Nanobody design against YaaL from Salisediminibacterium

Target, YaaL: MFSRKGKMRREKDAELIALLDRFKRQADEQDARIHQSVNASPEIERQSKLARAKYYFLLREARHRRTRFQ

Starting nanobody, numbered sequentially along the chain: QVQLQESGGGLVQAGGSLRLSCAASERISDESVIGWFRQGPGKEREFAAAILLILDRTYYADSVKGRFTISRDNDKNTVYLQMNSLKPDDTAVYYCAAARLGNFIFRSSPKRYDYWGQGTQVTVSS

Modelled complex:
Amino acid sequence: MFSRKGKMRREKDAELIALLDRFKRQADEQDARIHQSVNASPEIERQSKLARAKYYFLLREARHRRTRFQ
Amino acid sequence: QVQLQESGGGLVQAGGSLRLSCAASERISDESVIGWFRQGPGKEREFAAAILLILDRTYYADSVKGRFTISRDNDKNTVYLQMNSLKPDDTAVYYCAAARLGNFIFRSSPKRYDYWGQGTQVTVSS
């Protein structure tokens, strides 16, 4: 029989990584949008900064989680 | 471009131990998954172990669970595979590889790893 705690932790890890991957893809897509634009509007630049900030925030949370569960 | 180099392979008797090292040419981002794969004679390359660096979590194939331990050093340039209780069936060329974080759920698939070492031979005699 597999441990419920071990299975639940693996599921939580996968969920966090999936969210990190989604935020990274969104940030990269916004960066690509700016790169393709000769004159990116202020709104496009704002969306790009927000997407990157969400990704970096989640990375920071993942690293803090690592430290707590040594 | 990251370059990976394995070392620590050799000839060992069954029941023995070996420690493999995977050295990277530059600091490995914690946005990486580092995996160990092996390829025995006439077999396909198969997953042995992986470490998810962002969470410092380790994952193992059922065939090596309890015998192998993947770890890393504090400077993040080297990942290790400690292999204990070795069996003749563990004889293989061992490869380390690196993948992007987003490929974590596919960590057992060689096709999802972007960077590979050259391999180190491990031979376990009976």

Every structure and binding outcome here was computed, and none was measured.

Mutant 1. With L53W, R100N and G102V adopted, the target was predicted to be held more weakly, so the starting design remained the parent. In that design, Leu53 in CDR2 hydrogen-bonded through its backbone to target Arg66. In CDR3, Arg100 had no stable contact and Gly102 only grazed target Asp21. The mutant could not be placed reliably on the target, and the loss could not be assigned to any one mutation.

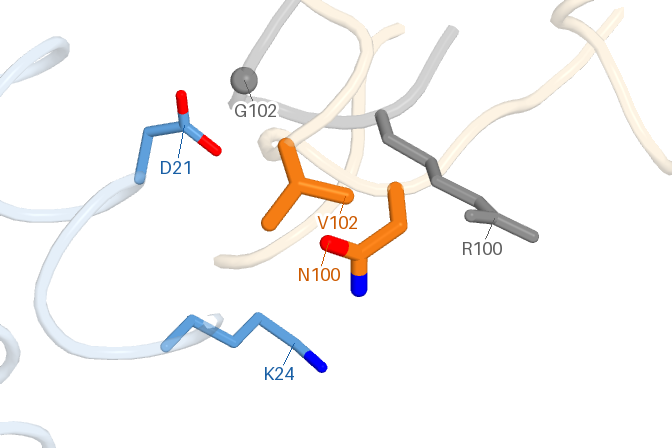
G102V and R100N with target Asp21 and Lys24, showing old side chains in gray, new ones in orange and target residues in blue. These views use one predicted model apiece and draw its polar contacts as dashes; the text counts only contacts that most of the models share.

Mutant 2. After D30E, the binder was predicted to hold the target more loosely than the parent did. Asp30 in CDR1 had formed salt bridges with target Arg63 and Arg66, whereas the mutant's placement was uncertain. Glutamate keeps the charge and adds a methylene, which suggested that these arginines needed the carboxylate at a particular distance from the backbone.

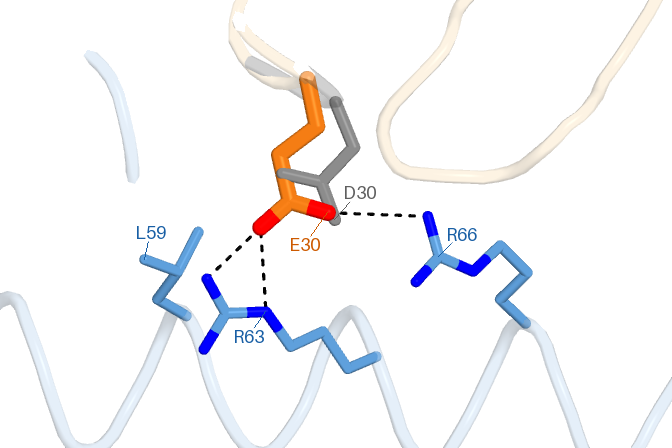
D30E with target Leu59, Arg63 and Arg66.

Mutant 3. L52R was examined, and predicted binding was diminished by it. Leu52 in CDR2 had rested against target Ile17. No dependable complex emerged with arginine, whose long, charged side chain was probably a poor partner for that nonpolar surface.

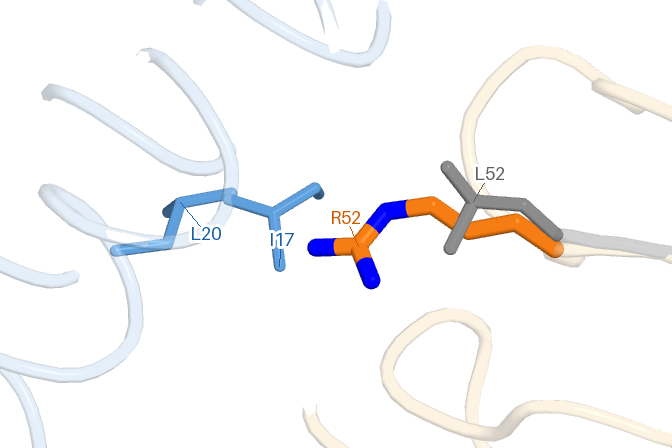
L52R, laid onto the parent's pose, with target Ile17 and Leu20.

Mutant 4. Y59H and L101F left the nanobody a weaker binder in the prediction. Tyr59 in CDR2 had only brushed target Asp13, while Leu101 in CDR3 lay against target Ile17 and Leu20. The mutant's binding mode was unresolved. A rigid ring may have fitted that patch less well than leucine, although the histidine could also have been responsible.

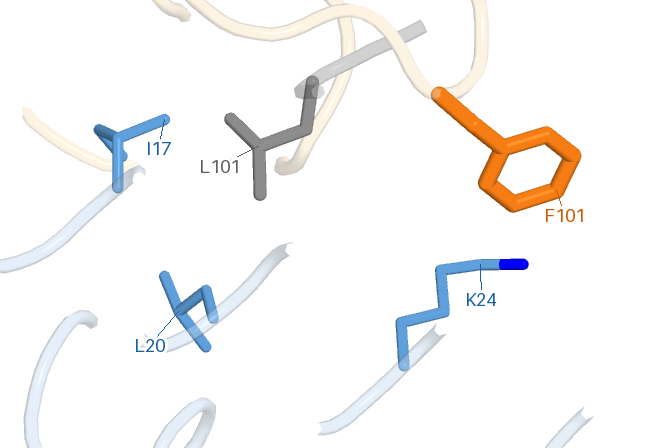
L101F, laid onto the parent's pose, with target Ile17, Leu20 and Lys24.

Mutant 5. Given I54D and L55G, the mutant was expected to fall far short of the parent in binding. At the tip of CDR2, Ile54 had contacted target Ala62 and Arg63 and made a backbone hydrogen bond to target Arg66. Its neighbor Leu55 had covered target Asp13, Leu16 and Ala62. No convincing pose remained, plausibly because a carboxylate and a glycine could not replace this hydrophobic pair.

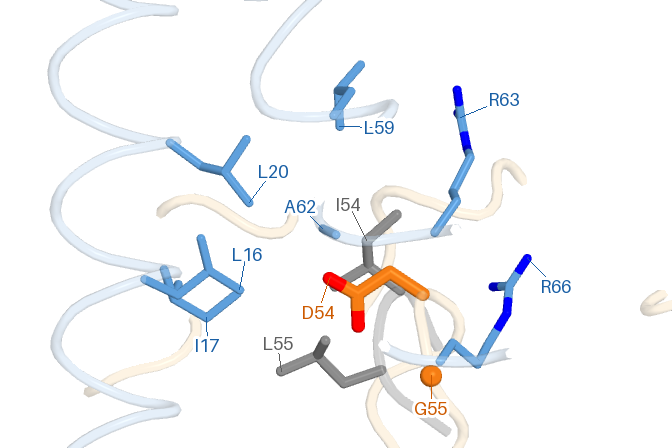
I54D and L55G, laid onto the parent's pose, with target Leu16, Ile17, Leu20, Leu59, Ala62, Arg63 and Arg66.

Mutant 6. With L55Y adopted, the target was predicted to be held far more weakly. The contacts of Leu55 with target Asp13, Leu16 and Ala62 had no reliable counterpart in the mutant. Since this mutation came alone, it showed that the position was sensitive, and the likely reason was that a long, flat phenol did not fit a space suited to leucine.

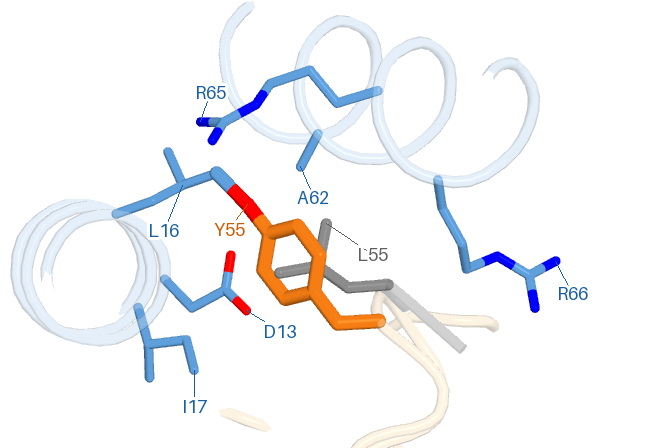
L55Y with target Asp13, Leu16, Ile17, Ala62, Arg65 and Arg66.

Mutant 7. After D30F, E31I and L53D, the modelled hold on the target was looser than the parent's. The CDR1 mutations removed the acid that paired with target Arg63 and Arg66, along with Glu31, which had hydrogen-bonded to target Tyr55 and lain against both it and target Leu59. Leu53 had offered only its backbone to target Arg66. The mutant had no well-defined pose, and losing the CDR1 acids was a plausible but unisolated cause.

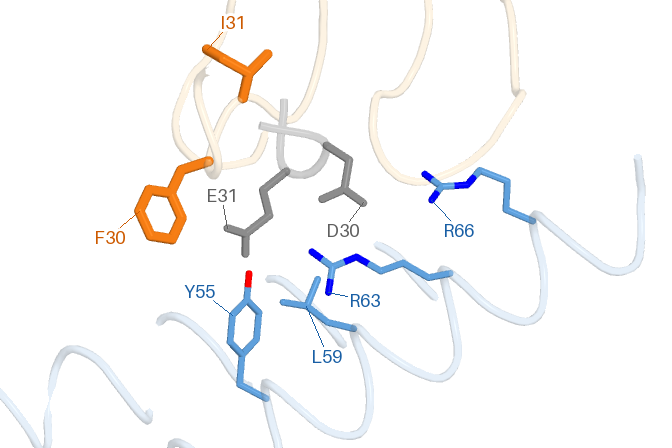
D30F and E31I, laid onto the parent's pose, with target Tyr55, Leu59, Arg63 and Arg66.

Mutant 8. L53K, L101Y and G102D were examined together, and computed binding was greatly diminished. Lysine put a positive charge where the binder's backbone had met target Arg66, tyrosine replaced the leucine on target Ile17 and Leu20, and aspartate put a negative charge beside target Asp21. Like-charge repulsion or crowding could have contributed, but the complex was too uncertain to distinguish them.

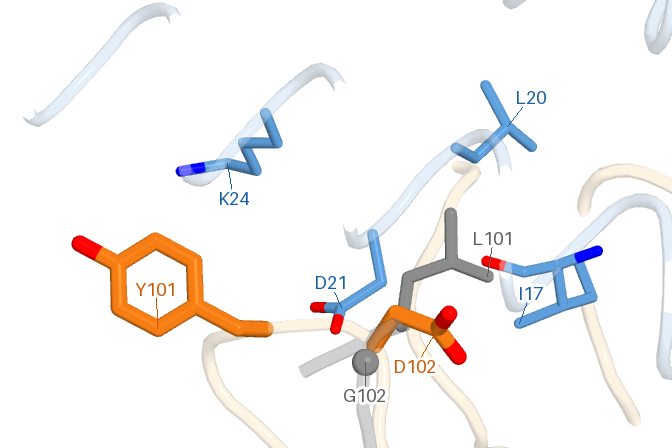
L101Y and G102D, laid onto the parent's pose, with target Ile17, Leu20, Asp21 and Lys24.

Mutant 9. I54Y, Y59F and G102N left the nanobody a much weaker predicted binder, with no trustworthy pose. Tyr59 and Gly102 had been marginal contacts of target Asp13 and Asp21, respectively, whereas Ile54 had sat against target Ala62 and Arg63. The bulky ring at position 54 was therefore a natural suspect, though it was not tested alone.

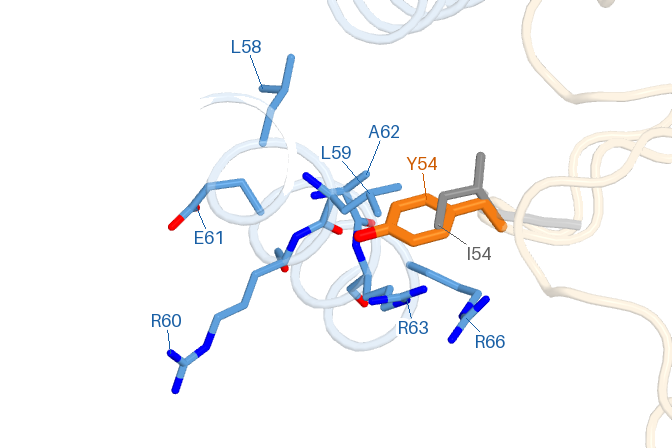
I54Y, laid onto the parent's pose, with target Leu58, Leu59, Arg60, Glu61, Ala62, Arg63 and Arg66.

Mutant 10. Given E31V, the mutant was expected to bind far less well than the parent. Glu31 had combined a hydrogen bond to target Tyr55 with packing against that residue and target Leu59. The valine mutant could not be positioned with any certainty. A short, branched hydrocarbon presumably lacked both the reach and the hydrogen-bond acceptor that this site favored.

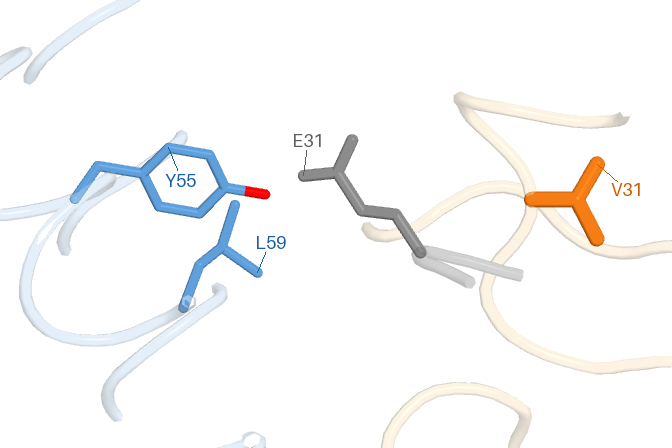
E31V, laid onto the parent's pose, with target Tyr55 and Leu59.

Mutant 11. With I54W and R57N adopted, the predicted grip on the target was far weaker. Tryptophan added considerable bulk where Ile54 had met target Ala62 and Arg63. Asparagine removed the salt bridge from Arg57 in CDR2 to target Asp13, but also its contact with the like-charged target Arg9. No clear binding mode emerged. Crowding at position 54 would agree with mutant 9, although neither mutant isolated it.

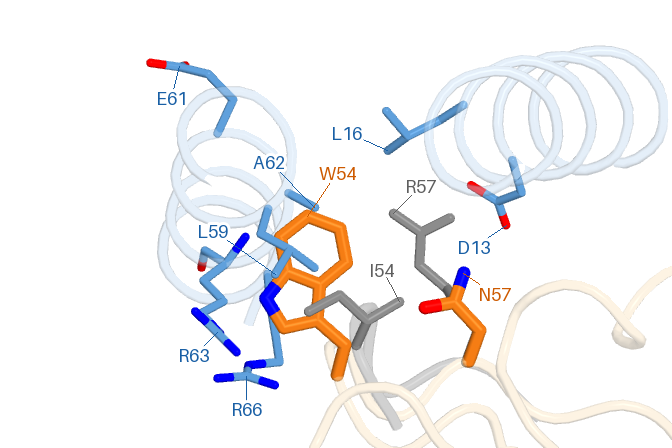
I54W and R57N, laid onto the parent's pose, with target Asp13, Leu16, Leu59, Glu61, Ala62, Arg63 and Arg66.

Mutant 12. After D56N and F104G, the binder was predicted to hold the target more tightly than the parent did, and this mutant became the parent. Asp56 in CDR2 had leaned on target Arg66, while Asn56 only skimmed target Arg66 and Gln70. In CDR3, Phe104 had covered target Ala14 and Ile17, whereas Gly104 made a backbone hydrogen bond to target Asp21. The backbones of Gly102 and Leu101 gained bonds to target Asp21 and Lys24, respectively, and Leu101 traded target Ile17 for packing against that lysine. Arg57 lost its salt bridge to target Asp13 and its proximity to target Arg9. Removing the phenyl ring may have let CDR3 settle against the helix, but the two mutations were not separated.

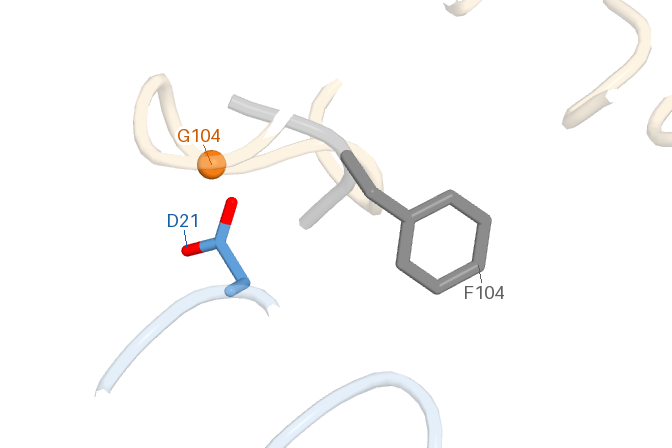
F104G with target Asp21, the old binder laid onto the new pose.

Mutant 13. G104R and I105S were examined, and predicted binding was essentially unaffected, so neither was kept. Arg104 preserved the backbone hydrogen bond to target Asp21 while bringing its charge near target Arg25. Ser105 lacked the contact that Ile105 had made with target Asp21. Position 104 thus appeared to act through its main chain, without strictly needing glycine.

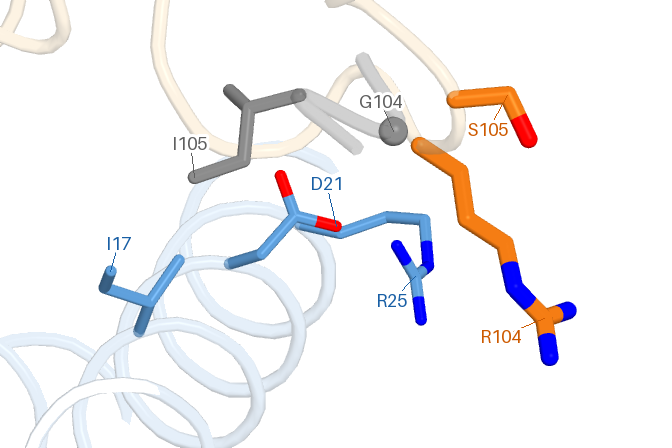
G104R and I105S with target Ile17, Asp21 and Arg25.

Mutant 14. L52I left the nanobody a stronger predicted binder and was carried forward. Isoleucine lay against target Ile17, as leucine had. The contact changes were at nearby Leu55, which gained target Leu16, Arg65 and Arg66 and lost target Ala62. Branching closer to the backbone may have reseated the CDR2 tip while preserving the nonpolar character that L52R had removed.

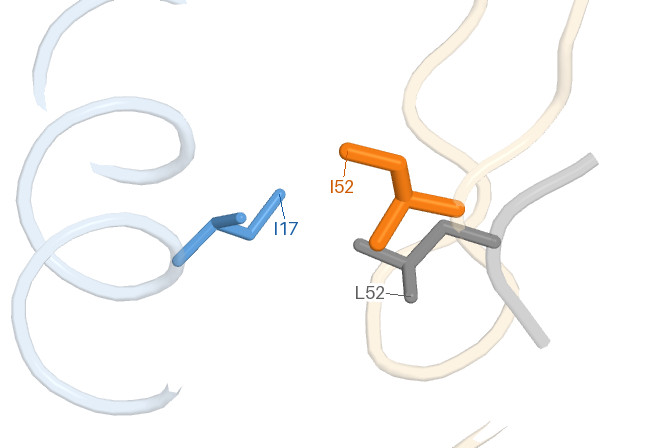
L52I with target Ile17.

Mutant 15. Given I52P, I54F and L55R, the mutant was expected to fall well below the parent in binding. Ile52 had touched target Ile17, Ile54 had by now settled against target Leu20, Leu59 and Ala62, and Leu55 had spanned target Asp13, Leu16, Ile17, Arg65 and Arg66. The mutant had no credible pose. Proline could have distorted the loop, phenylalanine crowded the site, or arginine repelled the target's arginines.

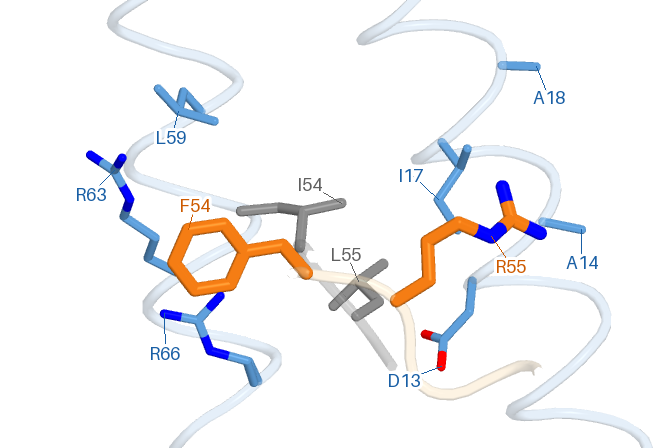
L55R and I54F, laid onto the parent's pose, with target Asp13, Ala14, Ile17, Ala18, Leu59, Arg63 and Arg66.

Mutant 16. With G102R adopted, the target was predicted to be held more weakly. Arg102 lay against target Asp21 without the backbone hydrogen bond that glycine had made, and the pose shifted. Asp30, Ile54 and Leu55 lost packing against target Arg66, Leu20 and Leu16, respectively. Ile54 picked up target Arg63, Asn56 met target Arg66, and Arg57 again approached target Arg9. Despite the complementary charge, position 102 seemed to have little room for a side chain, consistent with the valine, aspartate and asparagine tried in earlier combinations.

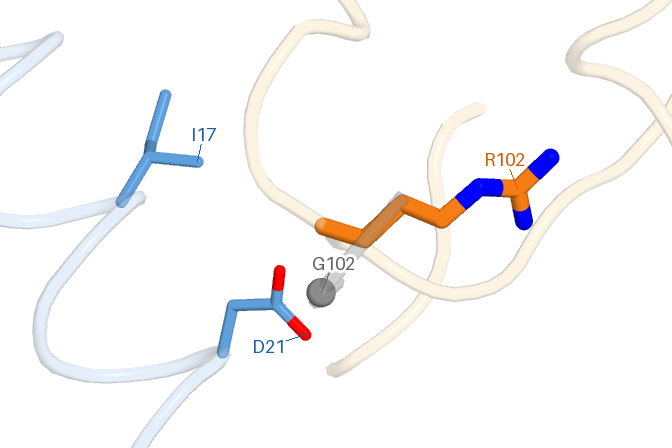
G102R with target Ile17 and Asp21, the old binder laid onto the new pose.

Mutant 17. After I52L and R107F, the modelled hold on the target was about as tight as the parent's, and neither mutation was retained. Leu52 still touched target Ile17, and Phe107 in CDR3 joined it there, where Arg107 had made no lasting contact. Leu53 regained its backbone bond to target Arg66, and Ile54 reached target Arg63. However, Leu55 lost target Arg65 and Arg66, and Arg57 lost a hydrogen bond to the backbone of target Arg10. The phenylalanine may have offset the cost of reversing L52I.

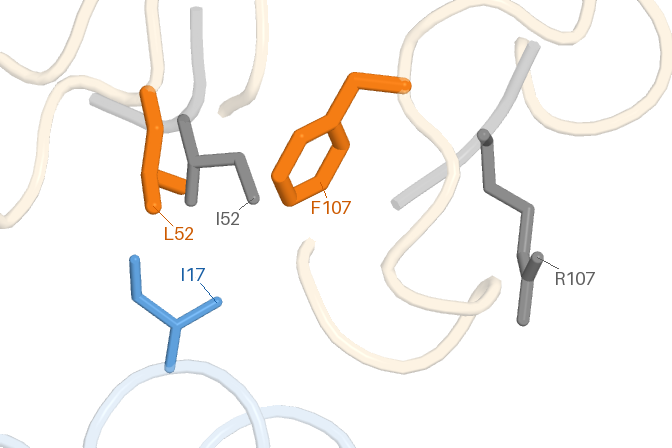
I52L and R107F with target Ile17.

Mutant 18. S32Y was examined, and computed binding was practically unchanged, so the parent stood. Neither serine nor tyrosine at this CDR1 position engaged the target consistently, which probably explained the tolerance. Leu53 gained a backbone hydrogen bond to target Arg66, with no evident benefit.

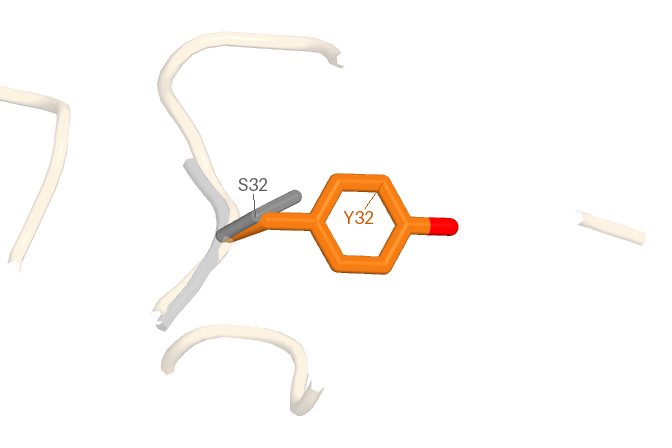
S32Y, with no target residue close enough to be drawn.

Mutant 19. R57Y, R107F and S108A left the nanobody a stronger predicted binder, and all three were kept. Arg57 had bonded to the backbone of target Arg10 and touched target Ala14 and Ile17. Tyr57 hydrogen-bonded to target Arg10 and lay along target Arg10, Asp13, Ala14 and Ile17. Positions 107 and 108 had no persistent target contact before or after. Elsewhere, Leu55 recovered target Ala62, the Thr58 backbone bonded to target Arg10, and Arg112 formed a salt bridge with target Asp21. A neutral ring plausibly suited this partly nonpolar surface beside an arginine, but the tyrosine's contribution was not isolated.

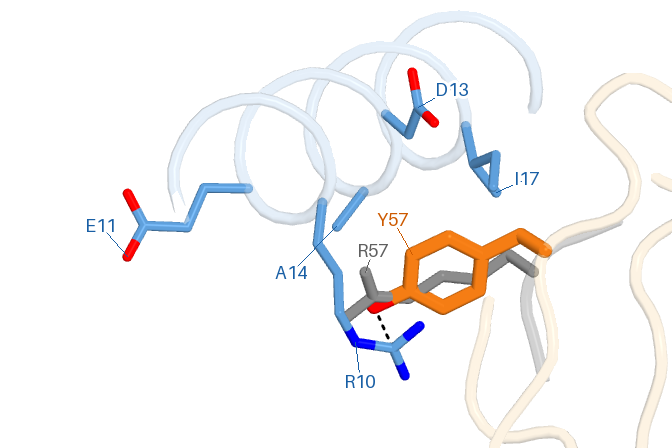
R57Y with target Arg10, Glu11, Asp13, Ala14 and Ile17.

Mutant 19 was the best design overall, carrying L52I, D56N, R57Y, F104G, R107F and S108A. It was predicted to bind far better than the starting nanobody, and its interface was modelled with confidence.

Final sequence: QVQLQESGGGLVQAGGSLRLSCAASERISDESVIGWFRQGPGKEREFAAAIILILNYTYYADSVKGRFTISRDNDKNTVYLQMNSLKPDDTAVYYCAAARLGNGIFFASPKRYDYWGQGTQVTVSS

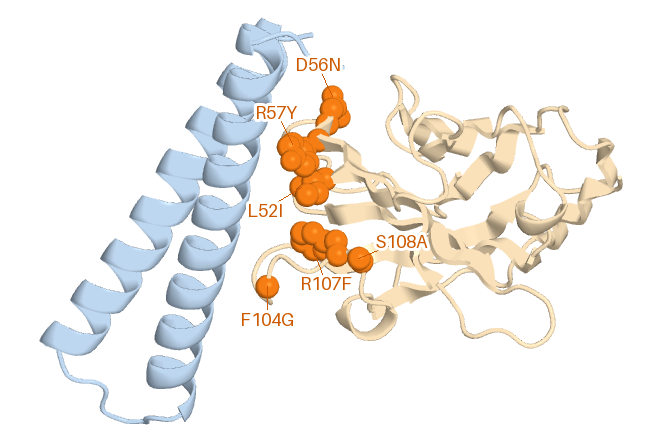
The final complex, with the target in pale blue, the binder in pale orange and side chains that differ from the start as orange spheres.

On this helical target, the predictions favored a compact aliphatic core in CDR2. Binder Ile52 met target Ile17, Ile54 lay against target Leu20, Leu59 and Ala62 with its backbone bonded to target Arg66, and Leu55 bridged the helical stretches around target Leu16 and Arg65. Every mutant with an aromatic or charged residue at one of these positions fared worse, although only L52R and L55Y were tested singly. Beside this core, the best design placed tyrosine at position 57, along the target helix from Arg10 to Ile17.

In CDR1, the predictions favored two specific acids: the short Asp30 for target Arg63 and Arg66, and the longer Glu31 for target Tyr55 and Leu59. Lengthening the first or replacing the second with valine reduced predicted binding.

In CDR3, they favored a backbone able to approach the target closely, with binder Gly102, Asn103 and Gly104 hydrogen-bonding to target Asp21 and Leu101 to target Lys24. Binder Ile105 rested against target Ala18 and Asp21, and Arg112 supplied a countercharge to that aspartate. Position 32 and the pair at 104 and 105 tolerated the changes tried. The predictions argued for keeping glycine at 102 and, less firmly, for avoiding aromatic rings at 101 and phenylalanine at 104.